# Substitutions in a minibinder against Sebaldella thiamine diphosphokinase

The surface covered by the binder was an exposed strand of Sebaldella thiamine diphosphokinase, together with the proline-containing loop that follows it and a nearby acidic stretch of helix. All structures and binding outcomes here were predicted computationally, and none was measured in an assay.

Target sequence: MKAVIFLNGEYDYKDNFLKKIIDKDTDIFCADGGTNYCLEKGYIPKCIYGDLDSIKPEILDKVTEMGIKTEKFPPEKDFSDFELVLEEMGYENYEKIYVVGALGKRIDFTLNNIFLMEKYNKLVILTEKEEIFFREESFTIAGKAGKTLSMVSLDSEIEGITLKGFKYPLSDRYIKRDSSILMSNVILTDKAEIIFKKGKIVVILYI

Starting binder, 75 residues: QRRRRRPNWSPEFKAERRRQVRELLREEGVEGISDEVLAAAVDVRIIHEPEGLHVVLEDEDGNSLEAVFEPRRRQ

Backbone model:
């Protein structure tokens, strides 16, 4: 039903953060070095994927002792470890997939992780400060009055965007990808509306 | 499995893949794979589970060349 993927980016979370998103009905997956943080915090993954060369020896020992499933592959030049997890985890079986450790350390992987959200549109990237998701149809956000929201276009433009319930509203605007007009808006109402005729949008909601 | 199907790999890249497959099999202590399978295999999955080790060898089209299961030995 719900899954959480641990990647090898930055982890700067308070002790209770992961407990809010991981319960007994949550499947846990790790890509390579993301296994270190996962096990260090006491979470038991359903499967670990990759060539496993970034996992600490003492963590590998625990993986073996606990009988945690691993799927080892030769070095992949065609796919990232994240993409490998997404292709092998049974993606279709989950309604929501959270991704942690997706940002930081290396900007190239951070960007790649974000761009993969178009192909894998059930993904929600989480940090303590941000919730990042992808939309290509109009949507609403409830219960986030006072929160900062930014949007970035994956296409060259967004057609006909209307923002209702925001500090900086818009009405039927054409927005090019290189415009900053969608950065750092503020939600004012309990139900904020993001309406557009055409677009592929990465949404960054500060939580 | 699926997306690695039918890559247009050069002979040099396929040779490197075969070398990597052999290295992983050796590293994991997997024996008994025929020379014919090793010559054709450009991918492998080594699956560690509580009940044992699963090894799946695949050609460049993603066809299974061989699937081996090695049960966990009791101590």

In the starting model, the binder's first strand paired with the target's backbone at T70 and K72, while its first helix lay over the target's K72 to P75. Each round applied substitutions to the running best, initially this design, and was judged against it. Substituted positions always belong to the binder.

## The N-terminal loop and its partners on the helix and strand

Round 1 changed R to W at position 3 and V to I at position 21, and predicted binding stayed about level. R3 had grazed the target's E87, whereas the tryptophan rested on the target's F79 and L84. Either residue at 21 only brushed the target's P74. The added hydrophobic contact brought no evident gain, and neither substitution was kept.

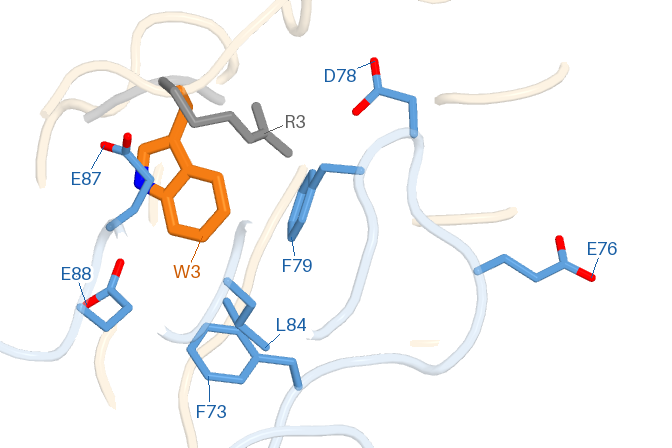
R to W at position 3 near the target's F79, L84 and E87, with the old side chain gray, the new one orange and target residues blue. Throughout, dashed lines are the polar contacts of just the one model drawn; the text follows the consensus of the predictions, so the two can differ.

Round 2 combined R to Q at position 2, R to F at 45, I to S at 46 and E to D at 49. The variant underperformed in silico and could not be placed reliably. R45 had formed salt bridges with the target's E71 and E88, which phenylalanine cannot do. Serine at 46 may also have destabilized the strand pairing with the target's K72.

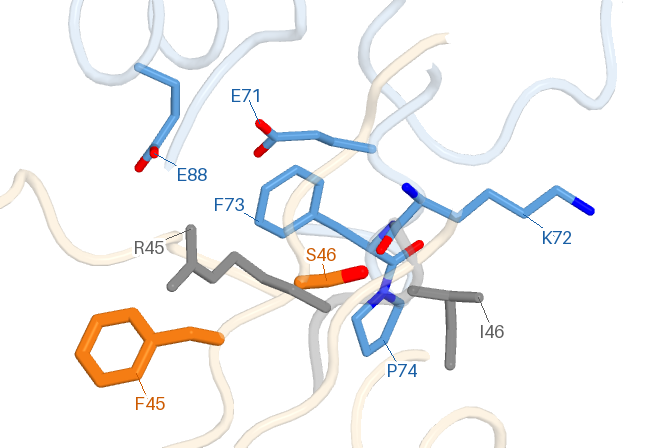
R to F at 45 and I to S at 46, laid onto the earlier pose beside the target's E71, K72, F73 and E88.

In round 3, R to F at position 2, F to Y at 13, L to R at 24 and V to I at 44 made binding less likely, by the model. No dependable arrangement emerged. L24 had covered the target's K72, F73 and P74, so arginine would have brought charge to a largely nonpolar patch beside a lysine. That was one possible cause among the substitutions.

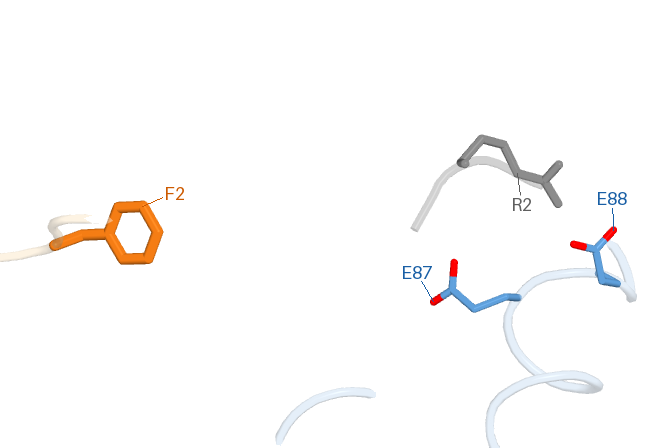
R to F at position 2, laid onto the earlier pose near the target's E87 and E88.

Round 4 introduced R to K at position 2, R to V at 3, Q to K at 20 and V to N at 44. The modelled interaction weakened, leaving the binder's position uncertain. Q20 and V44 had rested on the target's P75 and P74, respectively, and proline rings offer little to a charged or polar replacement.

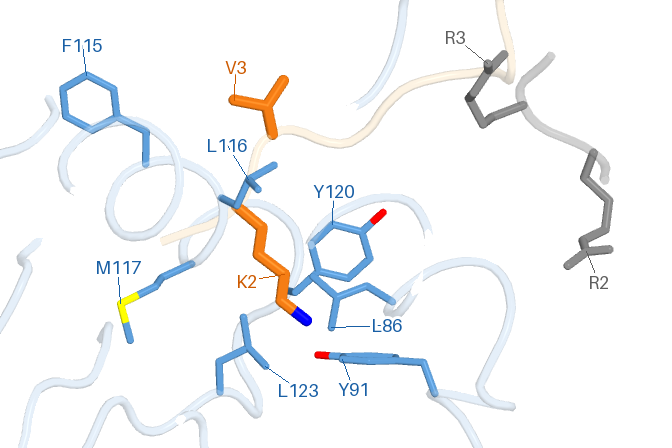
R to K at 2 and R to V at 3, laid onto the earlier pose, with target residues including L86, Y91, F115 and Y120.

## The first helix and the adjoining strand

Round 5 paired R to F at position 3 with L to K at 24, and predicted affinity fell, again without a trustworthy pose. Since position 3 had tolerated an aromatic residue in round 1, the lysine was the likelier cause. Like the earlier arginine, it would have placed positive charge beside the target's K72. The starting design remained the running best.

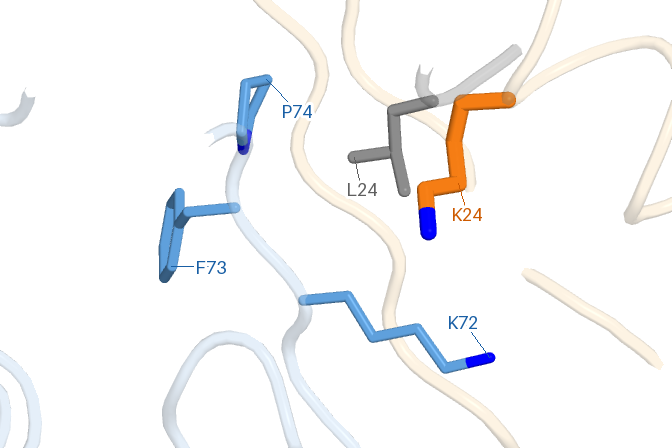
L to K at position 24 beside the target's K72, F73 and P74.

With L to F at position 24 and S to T at 64, round 6 outperformed the starting design in silico. Phenylalanine covered the same target residues as leucine, K72, F73 and P74, although the binder's R17 and Q20 lost their packing on the target's prolines. Position 64 made no lasting contact, suggesting that the broad ring suited this patch better. Both substitutions entered the running best.

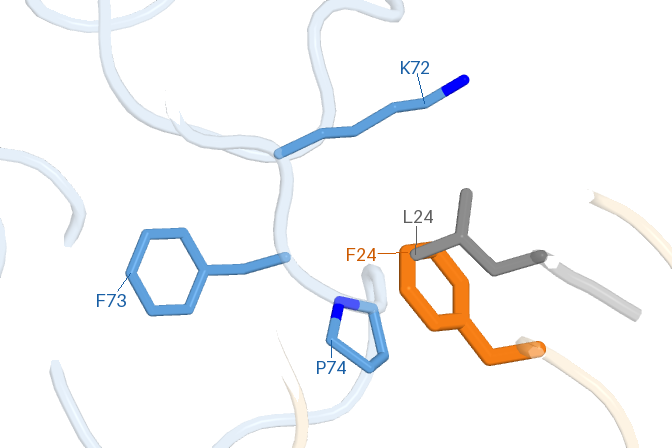
L to F at position 24 against the target's K72, F73 and P74.

Round 7 changed Q to K at position 1, R to N at 4, F to A at 24 and I to A at 47. Predicted affinity dropped sharply, and the complex was poorly defined. The alanines removed most of the side chains that had covered the target's K72 to P74 and its K69 and E71. Asparagine also could not reproduce R4's salt bridge to the target's E88.

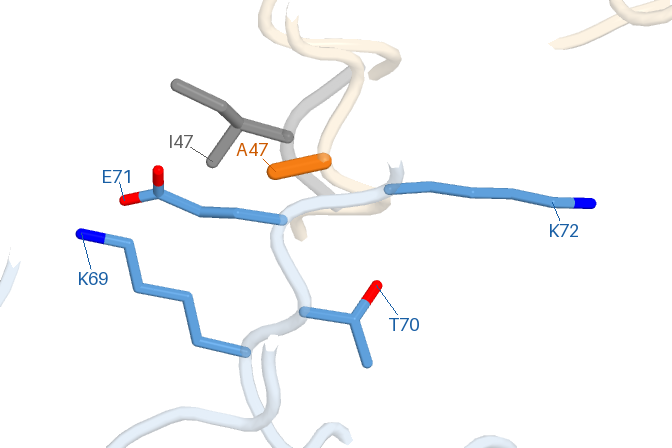
I to A at position 47, laid onto the earlier pose beside the target's K69 to K72.

Round 8 comprised Q to N at position 1, R to V at 17, F to V at 24 and I to K at 47. By the model, this variant was far less likely to bind, and it found no reliable placement. Valine probably fell short of the patch that F24 had covered, while lysine at 47 would have faced a like charge in the target's K69.

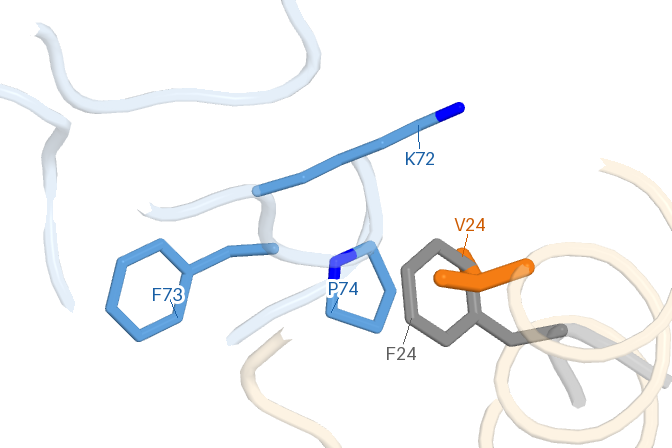
F to V at position 24 beside the target's K72, F73 and P74.

In round 9, R to Y at position 17 and I to Q at 47 were predicted to diminish binding. The pose was too uncertain to read. R17 had lain at the fringe of the target's acidic E76 and D78, and I47 against its K69 and E71. Losing either the positive charge or the strand-favoring branched side chain could have mattered. The round 6 design stayed in place.

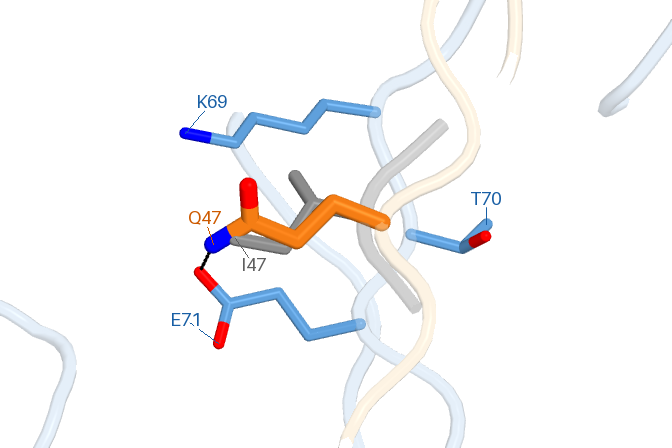
I to Q at position 47 beside the target's K69, T70 and E71.

## The strand pairing and the proline loop

Round 10 tested I to L at position 46 and H to Y at 48, with essentially no change in the modelled interaction. Their backbone hydrogen bonds to the target's K72 and T70 persisted, as such bonds need no particular side chain. Tyrosine also leaned on the target's K72, but the pair was not adopted in this round.

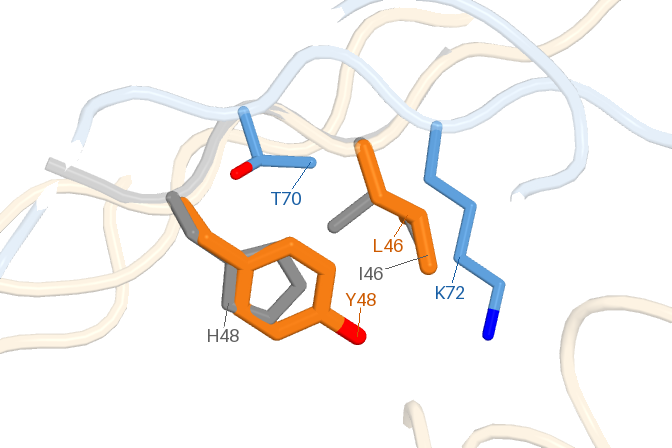
H to Y at 48 and I to L at 46 alongside the target's T70 and K72.

Round 11 repeated I to L at position 46 and H to Y at 48, adding F to R at 13 and I to T at 47. The modelled interaction grew stronger. Unlike F13, which had no stable contact, R13 formed a salt bridge with the target's D78. Threonine kept isoleucine's branching and its packing on the target's K69 and E71, and added a hydrogen bond to E71.

The binder's R17 also gained a hydrogen bond to the backbone of the target's P75, while R45 lost its bridge to the target's E71. Given round 10, the gain probably came from R13, T47 or both. All four substitutions were carried forward.

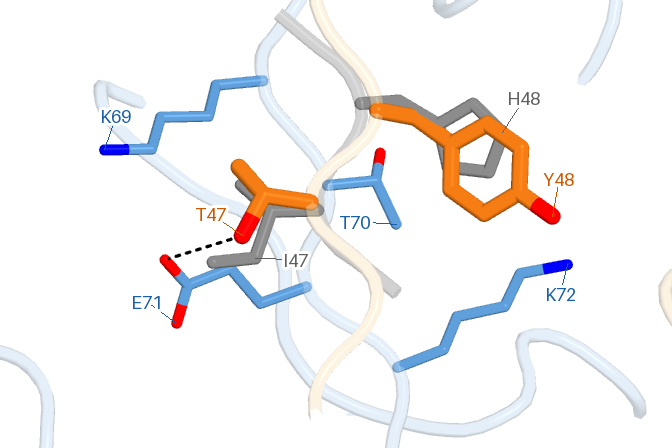
I to T at 47 and H to Y at 48 against the target's K69 to K72.

In round 12, R to N at position 5 and V to A at 44 raised predicted affinity. Position 5 had no persistent contact before or after, and alanine still rested on the target's P74. The binder shifted, bringing its R2 onto the target's F73 and its V21 onto P74, while its W9 lost a hydrogen bond to the target's D78. A smaller residue at 44 may have allowed a closer fit, though it was not tested alone. This became the running best.

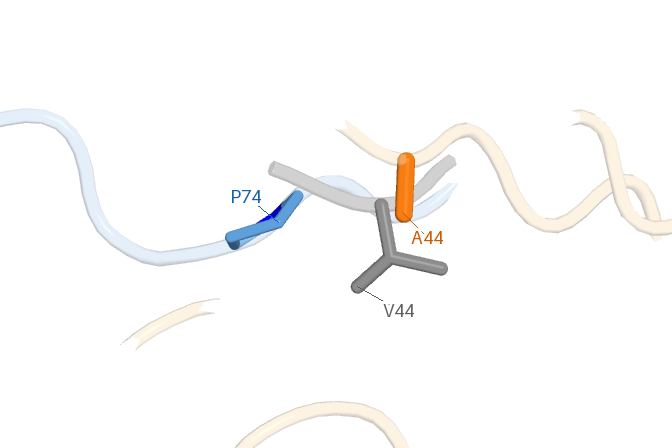
V to A at position 44 against the target's P74.

## The charged rim and outlying loops

Round 13 changed R to W at position 2, R to S at 17 and E to R at 28, and the variant underperformed in silico. Tryptophan gave up R2's salt bridge to the target's E88 and its packing on F73 and L84. Serine lost R17's bonds to the target's P75 and E76. R28 found the target's D51 but sat near its K72, turning a salt bridge into a likely repulsion. All were discarded.

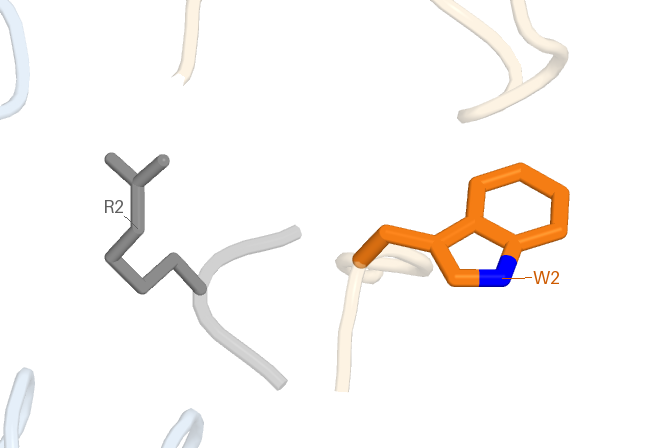
R to W at position 2, with the old binder laid onto the new pose and no target residue close enough to draw.

A to P at position 40 and E to F at 58, in round 14, left the binder about as likely to bind, by the model. Neither site, in the second helix and second strand respectively, held a contact with the target. Elsewhere the binder's R6 gained a salt bridge to the target's E76 as R4 lost one to E87. The running best was unchanged.

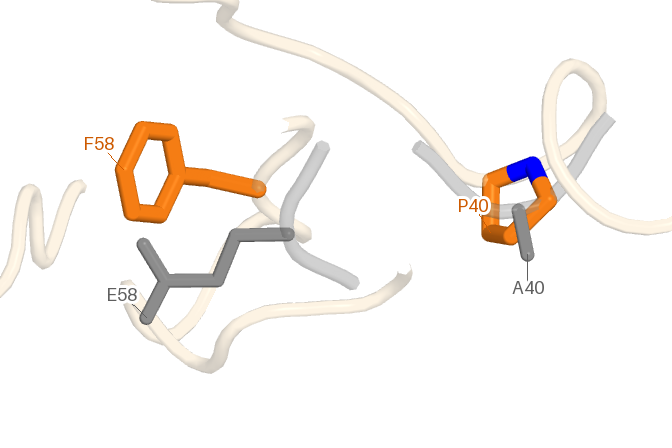
A to P at 40 and E to F at 58, with no target residue close enough to draw.

Round 15 combined F to Y at position 24, D to N at 43, E to F at 49 and R to L at 74. The modelled interaction became much weaker. Tyrosine hydrogen-bonded to the backbone of the target's F73 and touched P75, but left K72. Leucine lost the hydrogen bonds that the binder's R74 had made to the target's T70 and I68 backbone. Contacts at 43 and 49 were unchanged, so 24 and 74 were the likelier causes, and nothing was kept.

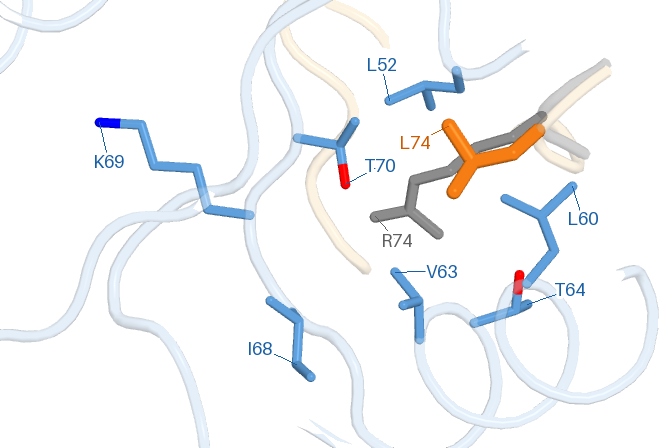
R to L at position 74 near the target's L52, L60, V63, I68 and T70.

In round 16, Q to A at position 20, E to T at 49 and R to P at 73 were predicted to boost binding. Alanine only skimmed the target's prolines, threonine rested on the target's K69 as glutamate had, and position 73 stayed out of steady contact. These contacts did not explain the gain, although threonine generally favors strands. Elsewhere, the binder's R13 gained a salt bridge to the target's E76. The variant became the running best.

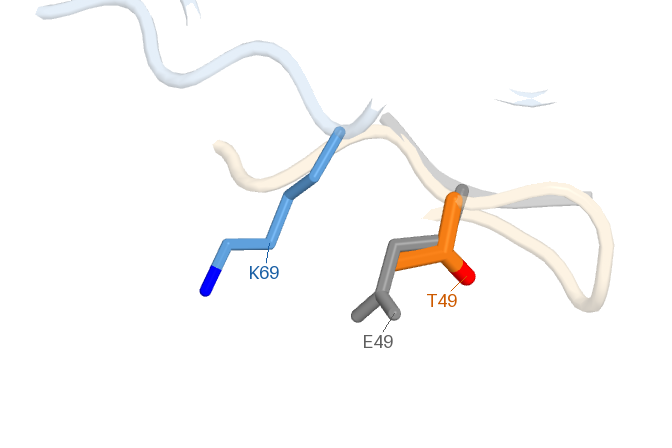
E to T at position 49 against the target's K69.

Predicted affinity fell in round 17, after R to H at position 6 and W to M at 9. The direct loss was only W9's light touch on the target's E76. However, the binder's R17 lost its bond to the target's P75 backbone and R2 left the target's E87, suggesting that these loop residues helped position others. Neither substitution was retained.

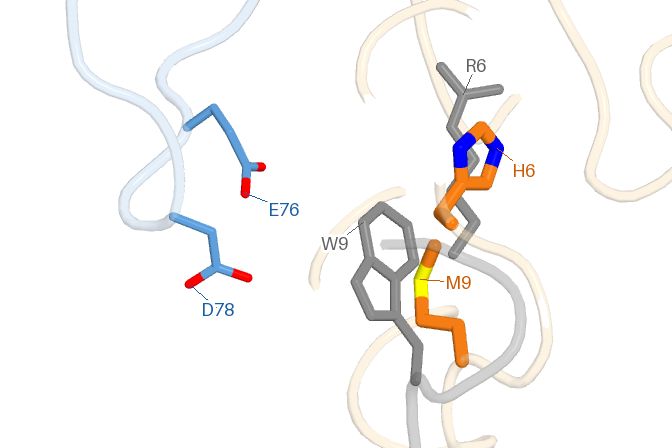
R to H at 6 and W to M at 9 near the target's E76 and D78.

Round 18 changed R to A at position 4 and P to S at 7, and the variant performed comparably in silico. Neither position engaged the target steadily before or after, so R4 appeared dispensable by this stage. The running best stood.

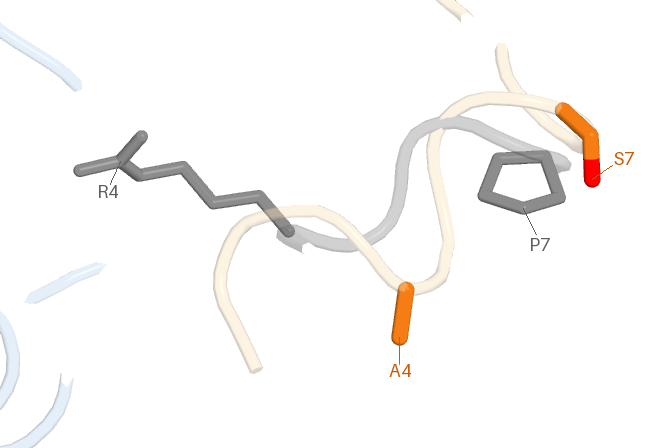
R to A at 4 and P to S at 7, with the old binder laid onto the new pose and no target residue close enough to draw.

## The complete interface

The best design overall came from round 16 and carried the substitutions of rounds 6, 11, 12 and 16. It far outperformed the starting design in silico, with a confidently predicted interface.

Final binder: QRRRNRPNWSPERKAERRRAVREFLREEGVEGISDEVLAAAVDARLTYTPEGLHVVLEDEDGNTLEAVFEPRPRQ

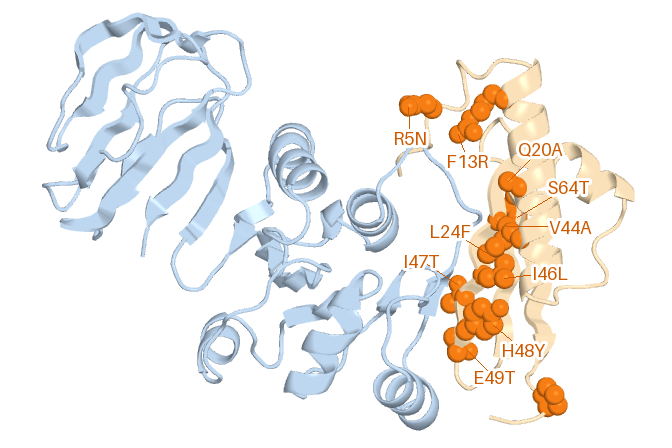
The final complex, with the target pale blue, the binder pale orange and side chains that differ from the start as orange spheres.

The predictions favored a binder strand paired with the target's T70 and K72 through positions 48 and 46, where some side-chain variation was tolerated. Along it, they favored a small alanine at 44 against the target's P74, arginine at 45 toward its E71 and E88, and threonines at 47 and 49 over its K69, with T47 also bonding to E71. On the helix, they favored phenylalanine at 24 over the target's K72 to P74, glutamate at 28 opposite K72, and arginines at 13 and 17 facing the loop from P75 to D78.

Because substitutions came in groups, each individual preference remained an inference. With that caveat, the predictions argued against small, positively charged or tyrosine side chains at 24, against positive charge beside the target's K69 or K72, and against removing the binder's arginines at 2, 17, 45 or 74.